Interviewer: The site on this target has a tyrosine on a strand, close to several acidic residues. The protein is an N-acetyltransferase domain-containing protein from Peptoniphilus, and the binder is a nanobody.

The target sequence: MRGFFIGYKDTKQKRKEKLMNIQNDGKQFYVGDASDPKAFLAYEYVDEHTVRAYHTVTKKEMQGQGMAWKLYAAFMDFVKKENLKVRPDCSYVKKKMEASEEDRPYLAE

The starting nanobody, numbered sequentially rather than by an antibody scheme: QVQLQESGGGLVQAGGSLRLSCAASGNSVSTFPMGWYRQAPGKEREFVAAIFRGGTAGYADSVKGRFTISRDNAKNTVYLQMNSLKPEDTAVYYCASLGGSYWGQGTQVTVSS

Modelled complex:
Amino acid sequence: MRGFFIGYKDTKQKRKEKLMNIQNDGKQFYVGDASDPKAFLAYEYVDEHTVRAYHTVTKKEMQGQGMAWKLYAAFMDFVKKENLKVRPDCSYVKKKMEASEEDRPYLAE
Amino acid sequence: QVQLQESGGGLVQAGGSLRLSCAASGNSVSTFPMGWYRQAPGKEREFVAAIFRGGTAGYADSVKGRFTISRDNAKNTVYLQMNSLKPEDTAVYYCASLGGSYWGQGTQVTVSS
Repeated sequence: MRGFFIGYKDTKQKRKEKLMNIQNDGKQFYVGDASDPKAFLAYEYVDEHTVRAYHTVTKKEMQGQGMAWKLYAAFMDFVKKENLKVRPDCSYVKKKMEASEEDRPYLAE
Repeated sequence: QVQLQESGGGLVQAGGSLRLSCAASGNSVSTFPMGWYRQAPGKEREFVAAIFRGGTAGYADSVKGRFTISRDNAKNTVYLQMNSLKPEDTAVYYCASLGGSYWGQGTQVTVSS
């Protein structure tokens, strides 16, 4: 007699975990498909020590989940780990950085 | 001043593997983030993979799971391991710093069906 069941994982939890998985493809921090992300923060290097953050988008299906903040947090963790400065060419990133004592020193200007 | 030289390109059949090398001189490859870009005829140059100063990597969606970027600091060399190659991977591959200051001359990769 077999003494156990093969468990069936919660598909809703797996889908939520995939959507919360923030990735970096070298040009954006994003969730979902890199070619059509559900939410992203776009960046680019302007020199070897400076990046510009120039666009952030959260599609309607992702709104209300704090996704813009999560993308910002992942971006700033990357900036600090890479010892970079930020040119905030996106108003969301500019406001968040200027309001944060911890993040403000990473402003390029 | 940093100079970058790619090698390891060539002709390979679809499904095959190839490893590209990017030898750096003039500074350590660990000093700044490094990447691979590619350009097919008549197409814009596109990002392929990056290895960041902290050692993590990022990939274009089209190569994720098939390509692996790595760095050997002792040899001052960045690698791109390319597996499960497809004809659409045919391009000139460039090694570069992500800030755009340093570029190699490129190495041709041709994937035949």

How do the two meet?

Designer: Every structure and binding change here is computed, not measured. The binder's Pro33 and Leu98 rest against that tyrosine, the target's Tyr45. In CDR2, Phe52 touches the target's Asn24 and Phe78, while Arg53 and Gly54 hydrogen-bond to its Glu82. CDR3 makes several hydrogen bonds to the target's Glu48. Each trial makes one replacement in the baseline, the best binder so far.

Interviewer: Does Gly54Ala reduce binding to the target?

Designer: No, it is predicted to increase it, and Ala54 enters the baseline. This CDR2 residue keeps its backbone hydrogen bond to the target's Glu82, so the contacts don't explain the gain. Alanine may steady the loop, since its backbone is less flexible than glycine's.

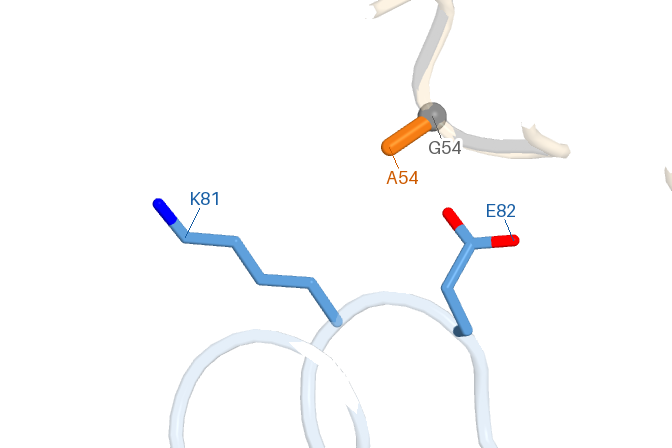
Gly54Ala beside the target's Lys81 and Glu82, with the old side chain gray, the new one orange and target residues blue. Throughout, dashed lines are the polar contacts of just the one model drawn; the text goes by what most predictions agree on, which may be fewer bonds.

Interviewer: Would Gly99Ser hurt the binder's grip?

Designer: No, predicted binding holds about steady, and the baseline stays. In CDR3, serine hydrogen-bonds to the target's Glu48, as glycine's backbone does, but the binder's Ser97, Gly100 and Ser101 each lose a bond to that glutamate. The binder's Asp61 gains a bond to the target's Ala34 backbone while nearing its like-charged Asp33. These changes may roughly cancel.

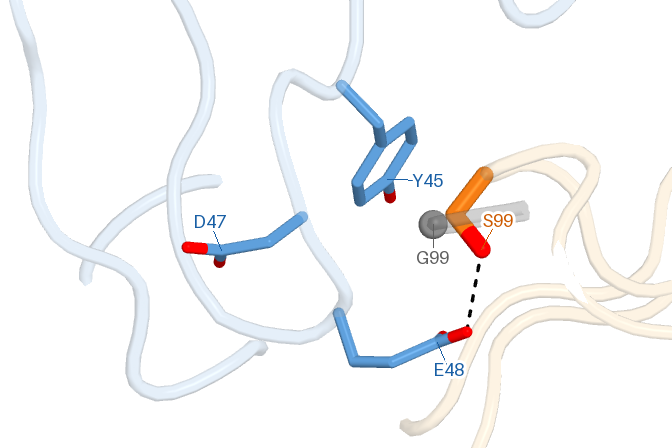
Gly99Ser with the target's Tyr45, Asp47 and Glu48.

Interviewer: Could you say whether Gly99Val is a favourable change?

Designer: Yes, strongly favourable in the prediction, so Val99 is carried forward. Glycine's backbone bond gives way to packing against the target's Tyr45, Asp47 and Glu48. The binder shifts, and its Arg53 gains a bond to the target's Asn83 backbone. Two further bonds to Glu48 disappear, as does one from the binder's Lys64 to the target's Tyr30. I infer that a snug nonpolar fit is worth more here than those bonds.

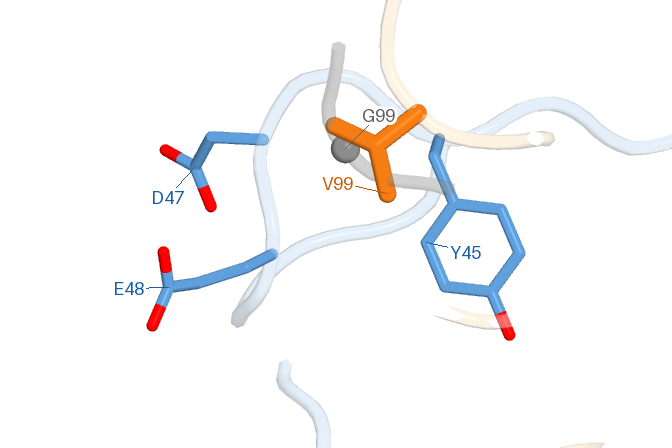
Gly99Val with the target's Tyr45, Asp47 and Glu48.

Interviewer: Does Ala54Asp weaken binding?

Designer: Yes, the predicted drop is large. In the current baseline, Ala54 touches the target's Lys81 as well as bonding to Glu82. With aspartate, no reliable binding arrangement emerges. A larger, negative side chain beside Glu82 could bring both crowding and repulsion.

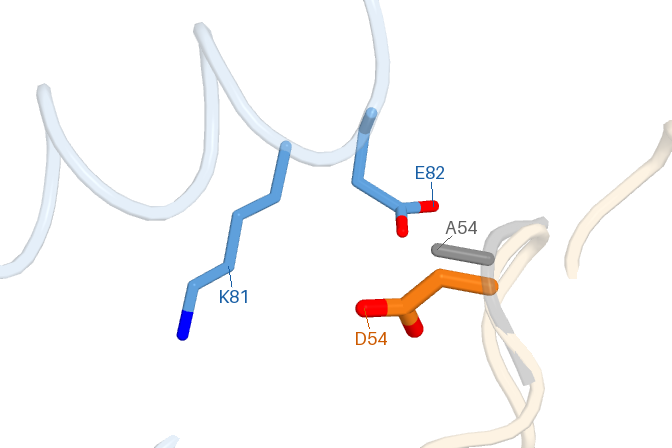
Ala54Asp beside the target's Lys81 and Glu82.

Interviewer: Would Leu98Met loosen the grip?

Designer: Yes, it is expected to weaken binding. Leucine in CDR3 touches both Gly26 and Tyr45 of the target, whereas methionine keeps only Gly26. Both are hydrophobic, so the slimmer, more flexible chain probably just covers the tyrosine less well.

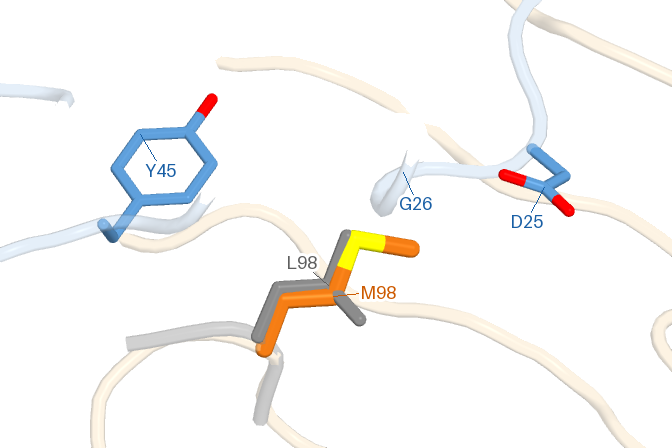
Leu98Met with the target's Asp25, Gly26 and Tyr45.

Interviewer: Is Ala57Val a favourable replacement?

Designer: It is predicted to be roughly neutral, so Ala57 stays. Neither side chain at this CDR2 position makes lasting contact with the target, which fits the lack of effect.

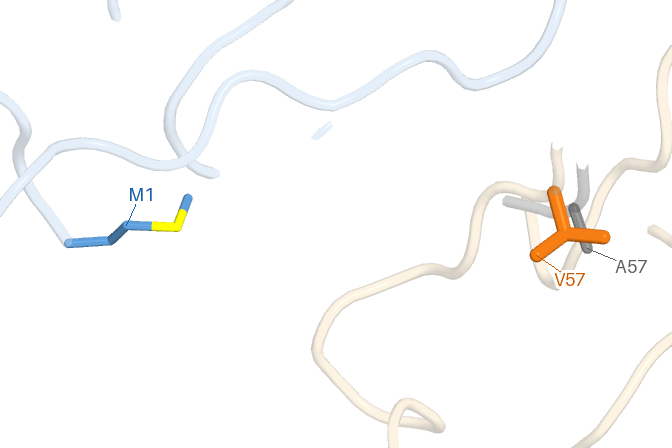
Ala57Val with the target's Met1.

Interviewer: Does Pro33Asn reduce binding?

Designer: Yes, sharply, according to the prediction. Proline in CDR1 lies against the target's Tyr45, and the asparagine variant has no convincing bound position. Proline offers an aromatic ring a rigid, nonpolar surface, and a flexible polar residue probably can't stand in for that.

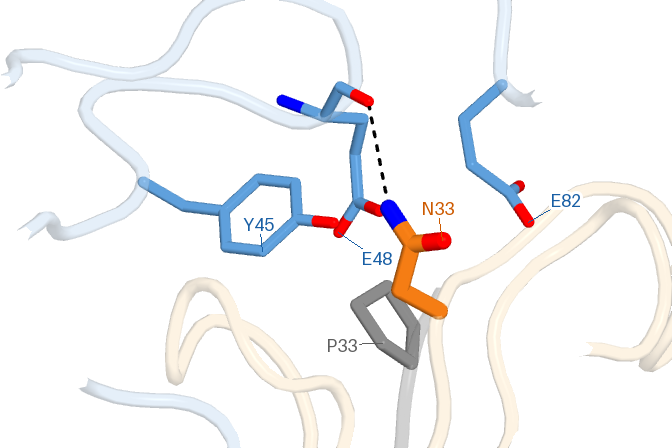
Pro33Asn with the target's Tyr45, Glu48 and Glu82.

Interviewer: Would Phe52Leu hurt the hold on the target?

Designer: Yes, modelled binding is much weaker. Phenylalanine spans the target's Asn24, Gly26 and Phe78. Leucine keeps Phe78 and touches Glu82, but lets go of the other two. The binder shifts, and its Arg53 loses packing on Glu82 and bonds to the backbones of the target's Glu48 and Asn83. The ring seems to help position its neighbour too.

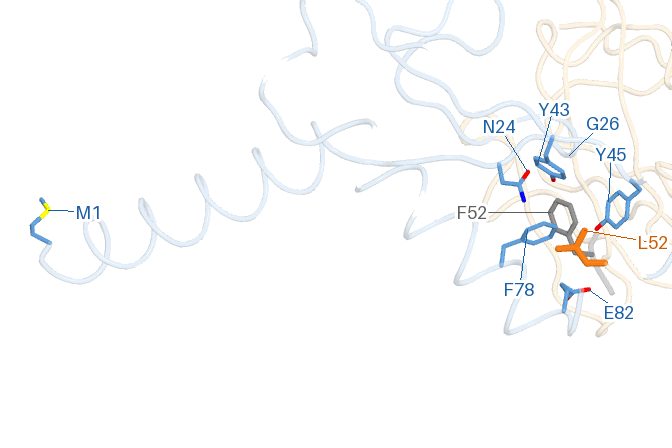
Phe52Leu with target residues including Asn24, Gly26, Phe78 and Glu82.

Interviewer: Could you say whether Phe52Ala helps?

Designer: No, it is predicted to be very unfavourable, with no dependable docking. A methyl group presumably can't bridge from the target's Asn24 and Gly26 to Phe78 as the ring does.

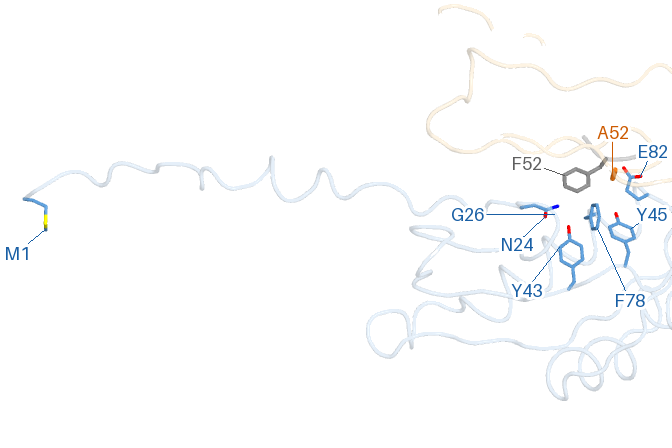
Phe52Ala with target residues including Asn24, Gly26 and Phe78.

Interviewer: Does Ala54Arg lower binding?

Designer: Yes, computed binding falls a long way. Arginine keeps the backbone bond to the target's Glu82 and packs against it, but gives up alanine's contact with Lys81. The binder's Phe52 and Thr56 also reach Glu82, while Arg53 loses its packing there and its bonds to the Glu48 and Asn83 backbones. Since both charges fare badly at position 54, it likely needs something small and uncharged.

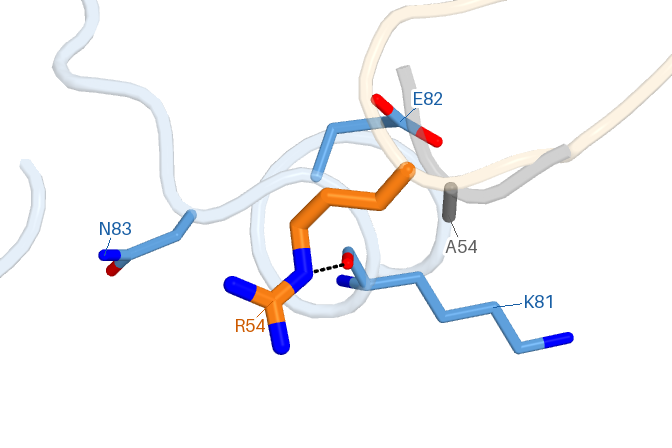
Ala54Arg beside the target's Lys81, Glu82 and Asn83.

Interviewer: Would Phe52Asp weaken the grip?

Designer: Yes, severely in the prediction, and the placement of the binder becomes uncertain. Aspartate lacks the ring's broad surface, and burying a charge against the target's Phe78 would probably be costly.

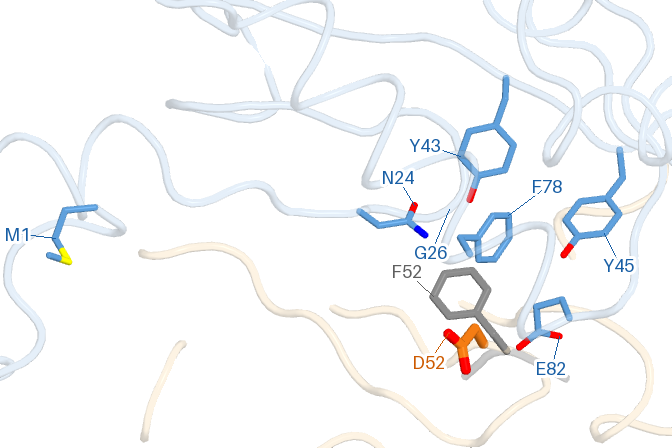
Phe52Asp with target residues including Asn24, Phe78 and Glu82.

Interviewer: Is Ala57Leu favourable for binding?

Designer: No, it is predicted to be unfavourable. Like alanine and valine, leucine has no persistent contact with the target here, so the contacts leave the loss unexplained.

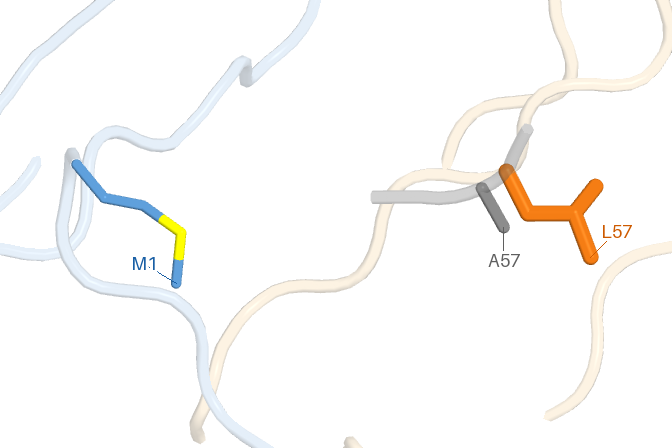
Ala57Leu with the target's Met1.

Interviewer: Does Phe52Met reduce binding?

Designer: Yes, the expected loss is large. Methionine still reaches the target's Phe78 but misses Asn24 and Gly26, as leucine does. Being sizeable and hydrophobic apparently isn't enough without the flat ring.

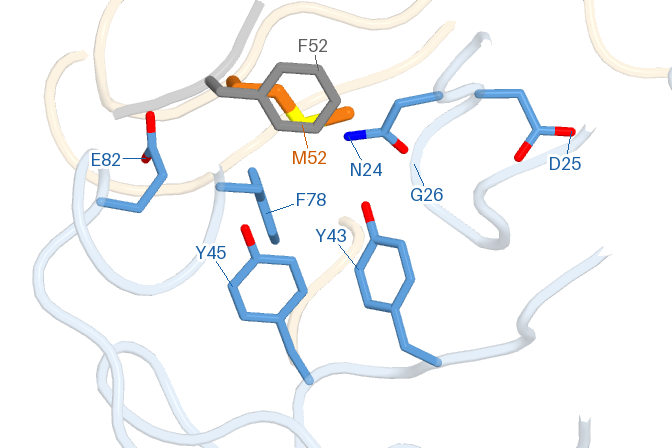
Phe52Met with target residues including Asn24, Gly26 and Phe78.

Interviewer: Would Phe52Ser hurt binding?

Designer: Yes, predicted binding is far weaker, and no trustworthy complex forms. A small hydroxyl side chain is unlikely to make up for the lost packing across the target's Asn24, Gly26 and Phe78.

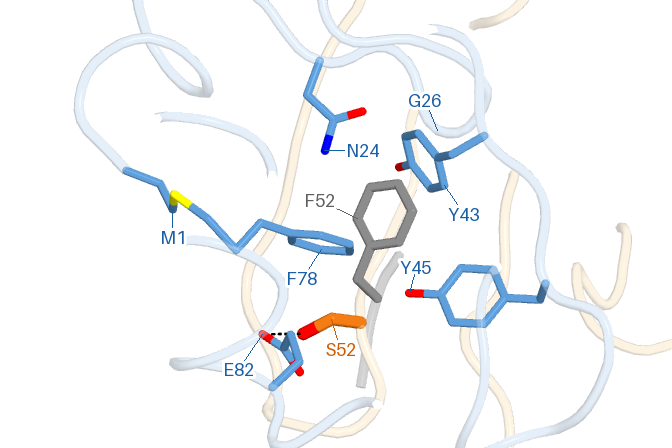
Phe52Ser with target residues including Asn24, Gly26 and Phe78.

Interviewer: Could you say whether Phe52Gly is favourable?

Designer: No, it is modelled as strongly unfavourable, again without a well-defined bound position. Removing the side chain presumably leaves a gap over the same three target residues and may loosen CDR2.

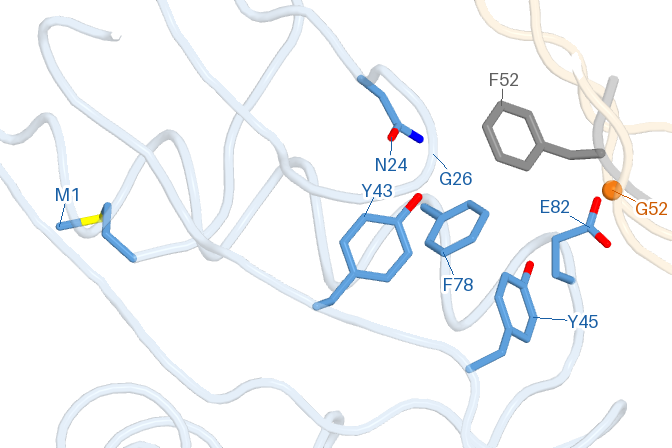
Phe52Gly with target residues including Asn24, Gly26 and Phe78.

Interviewer: Does Gly58Leu weaken binding?

Designer: Yes, by a wide predicted margin. This CDR2 glycine only grazes the target's Asn24, and leucine packs against it. But the binder's Phe52 trades Asn24 and Gly26 for Tyr45, and Arg53 stops packing on Glu82. The added bulk appears to displace more valuable contacts than it makes.

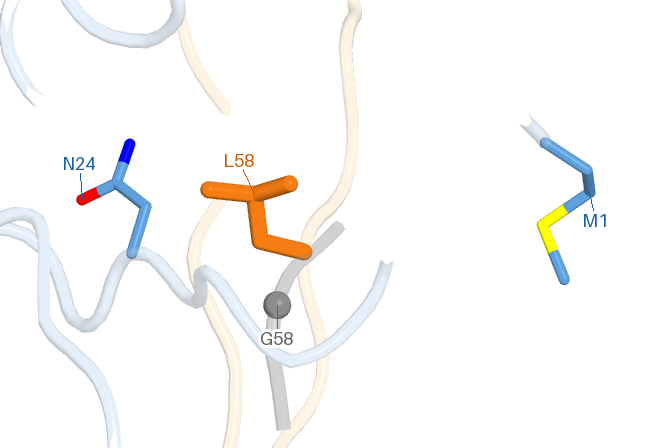
Gly58Leu with the target's Met1 and Asn24.

Interviewer: Would Leu98Tyr hurt the grip?

Designer: No, it is predicted to improve it, and Tyr98 joins the baseline. Tyrosine keeps leucine's contacts with the target's Gly26 and Tyr45, adds packing on Lys27 and hydrogen-bonds to the Asp25 backbone. Where methionine covers less than leucine, tyrosine covers more, which suggests this position rewards spanning the loop and the strand.

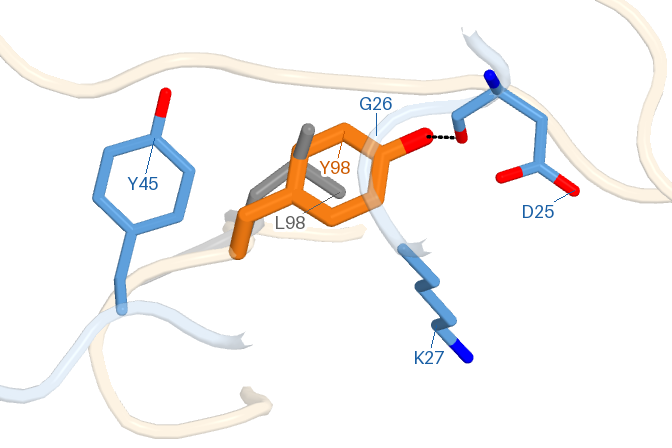
Leu98Tyr with the target's Asp25, Gly26, Lys27 and Tyr45.

Interviewer: Is Val99Leu a favourable change?

Designer: No, the prediction is unfavourable, so Val99 stays. Both side chains touch the target's Tyr45, Asp47 and Glu48, so the contacts alone don't account for it. Valine's shorter, branched shape may simply fit more closely.

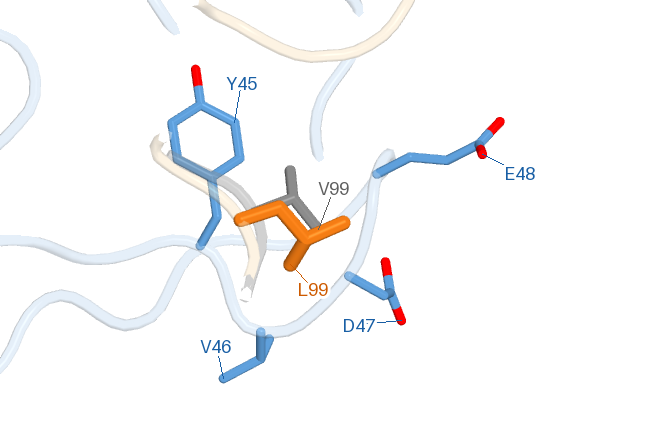
Val99Leu with the target's Tyr45, Val46, Asp47 and Glu48.

Interviewer: Which design comes out best overall?

Designer: Gly54Ala+Leu98Tyr+Gly99Val. Its predicted binding is far better than the starting nanobody's, and its interface is modelled with confidence.

Its sequence: QVQLQESGGGLVQAGGSLRLSCAASGNSVSTFPMGWYRQAPGKEREFVAAIFRAGTAGYADSVKGRFTISRDNAKNTVYLQMNSLKPEDTAVYYCASYVGSYWGQGTQVTVSS

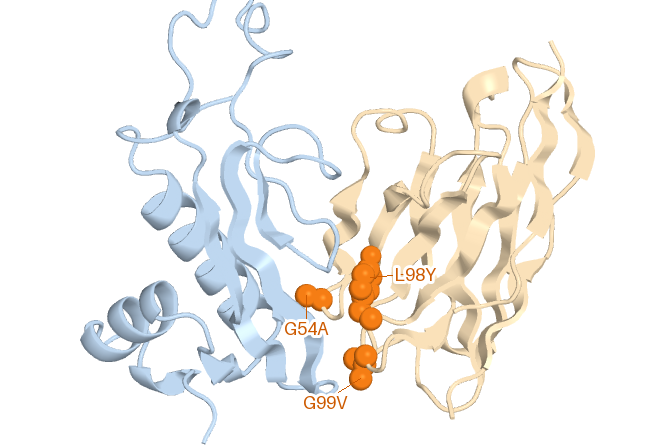
The whole final complex, with the target pale blue, the binder pale orange and side chains that differ from the start as orange spheres.

Interviewer: So what does this target want from a binder?

Designer: The predictions favour close packing around the target's Tyr45, supplied by a proline at binder position 33, a compact nonpolar valine at 99 and a tyrosine at 98 that also reaches the loop from Asp25 to Lys27. They favour phenylalanine at 52, bridging the target's Asn24, Gly26 and Phe78, since all six replacements tried there fare far worse.

Beside it, Arg53, which no trial replaces, hydrogen-bonds to the target's His49 and the backbones of Glu48, Glu82 and Asn83. Position 54 does best with a small, uncharged alanine, its backbone bonded to Glu82.

The predictions argue against losing the ring at 52, charged bulk at 54, asparagine at 33, methionine at 98 and leucine at 57, 58 or 99. They favour a new contact when it leaves Phe52 and Arg53 well seated.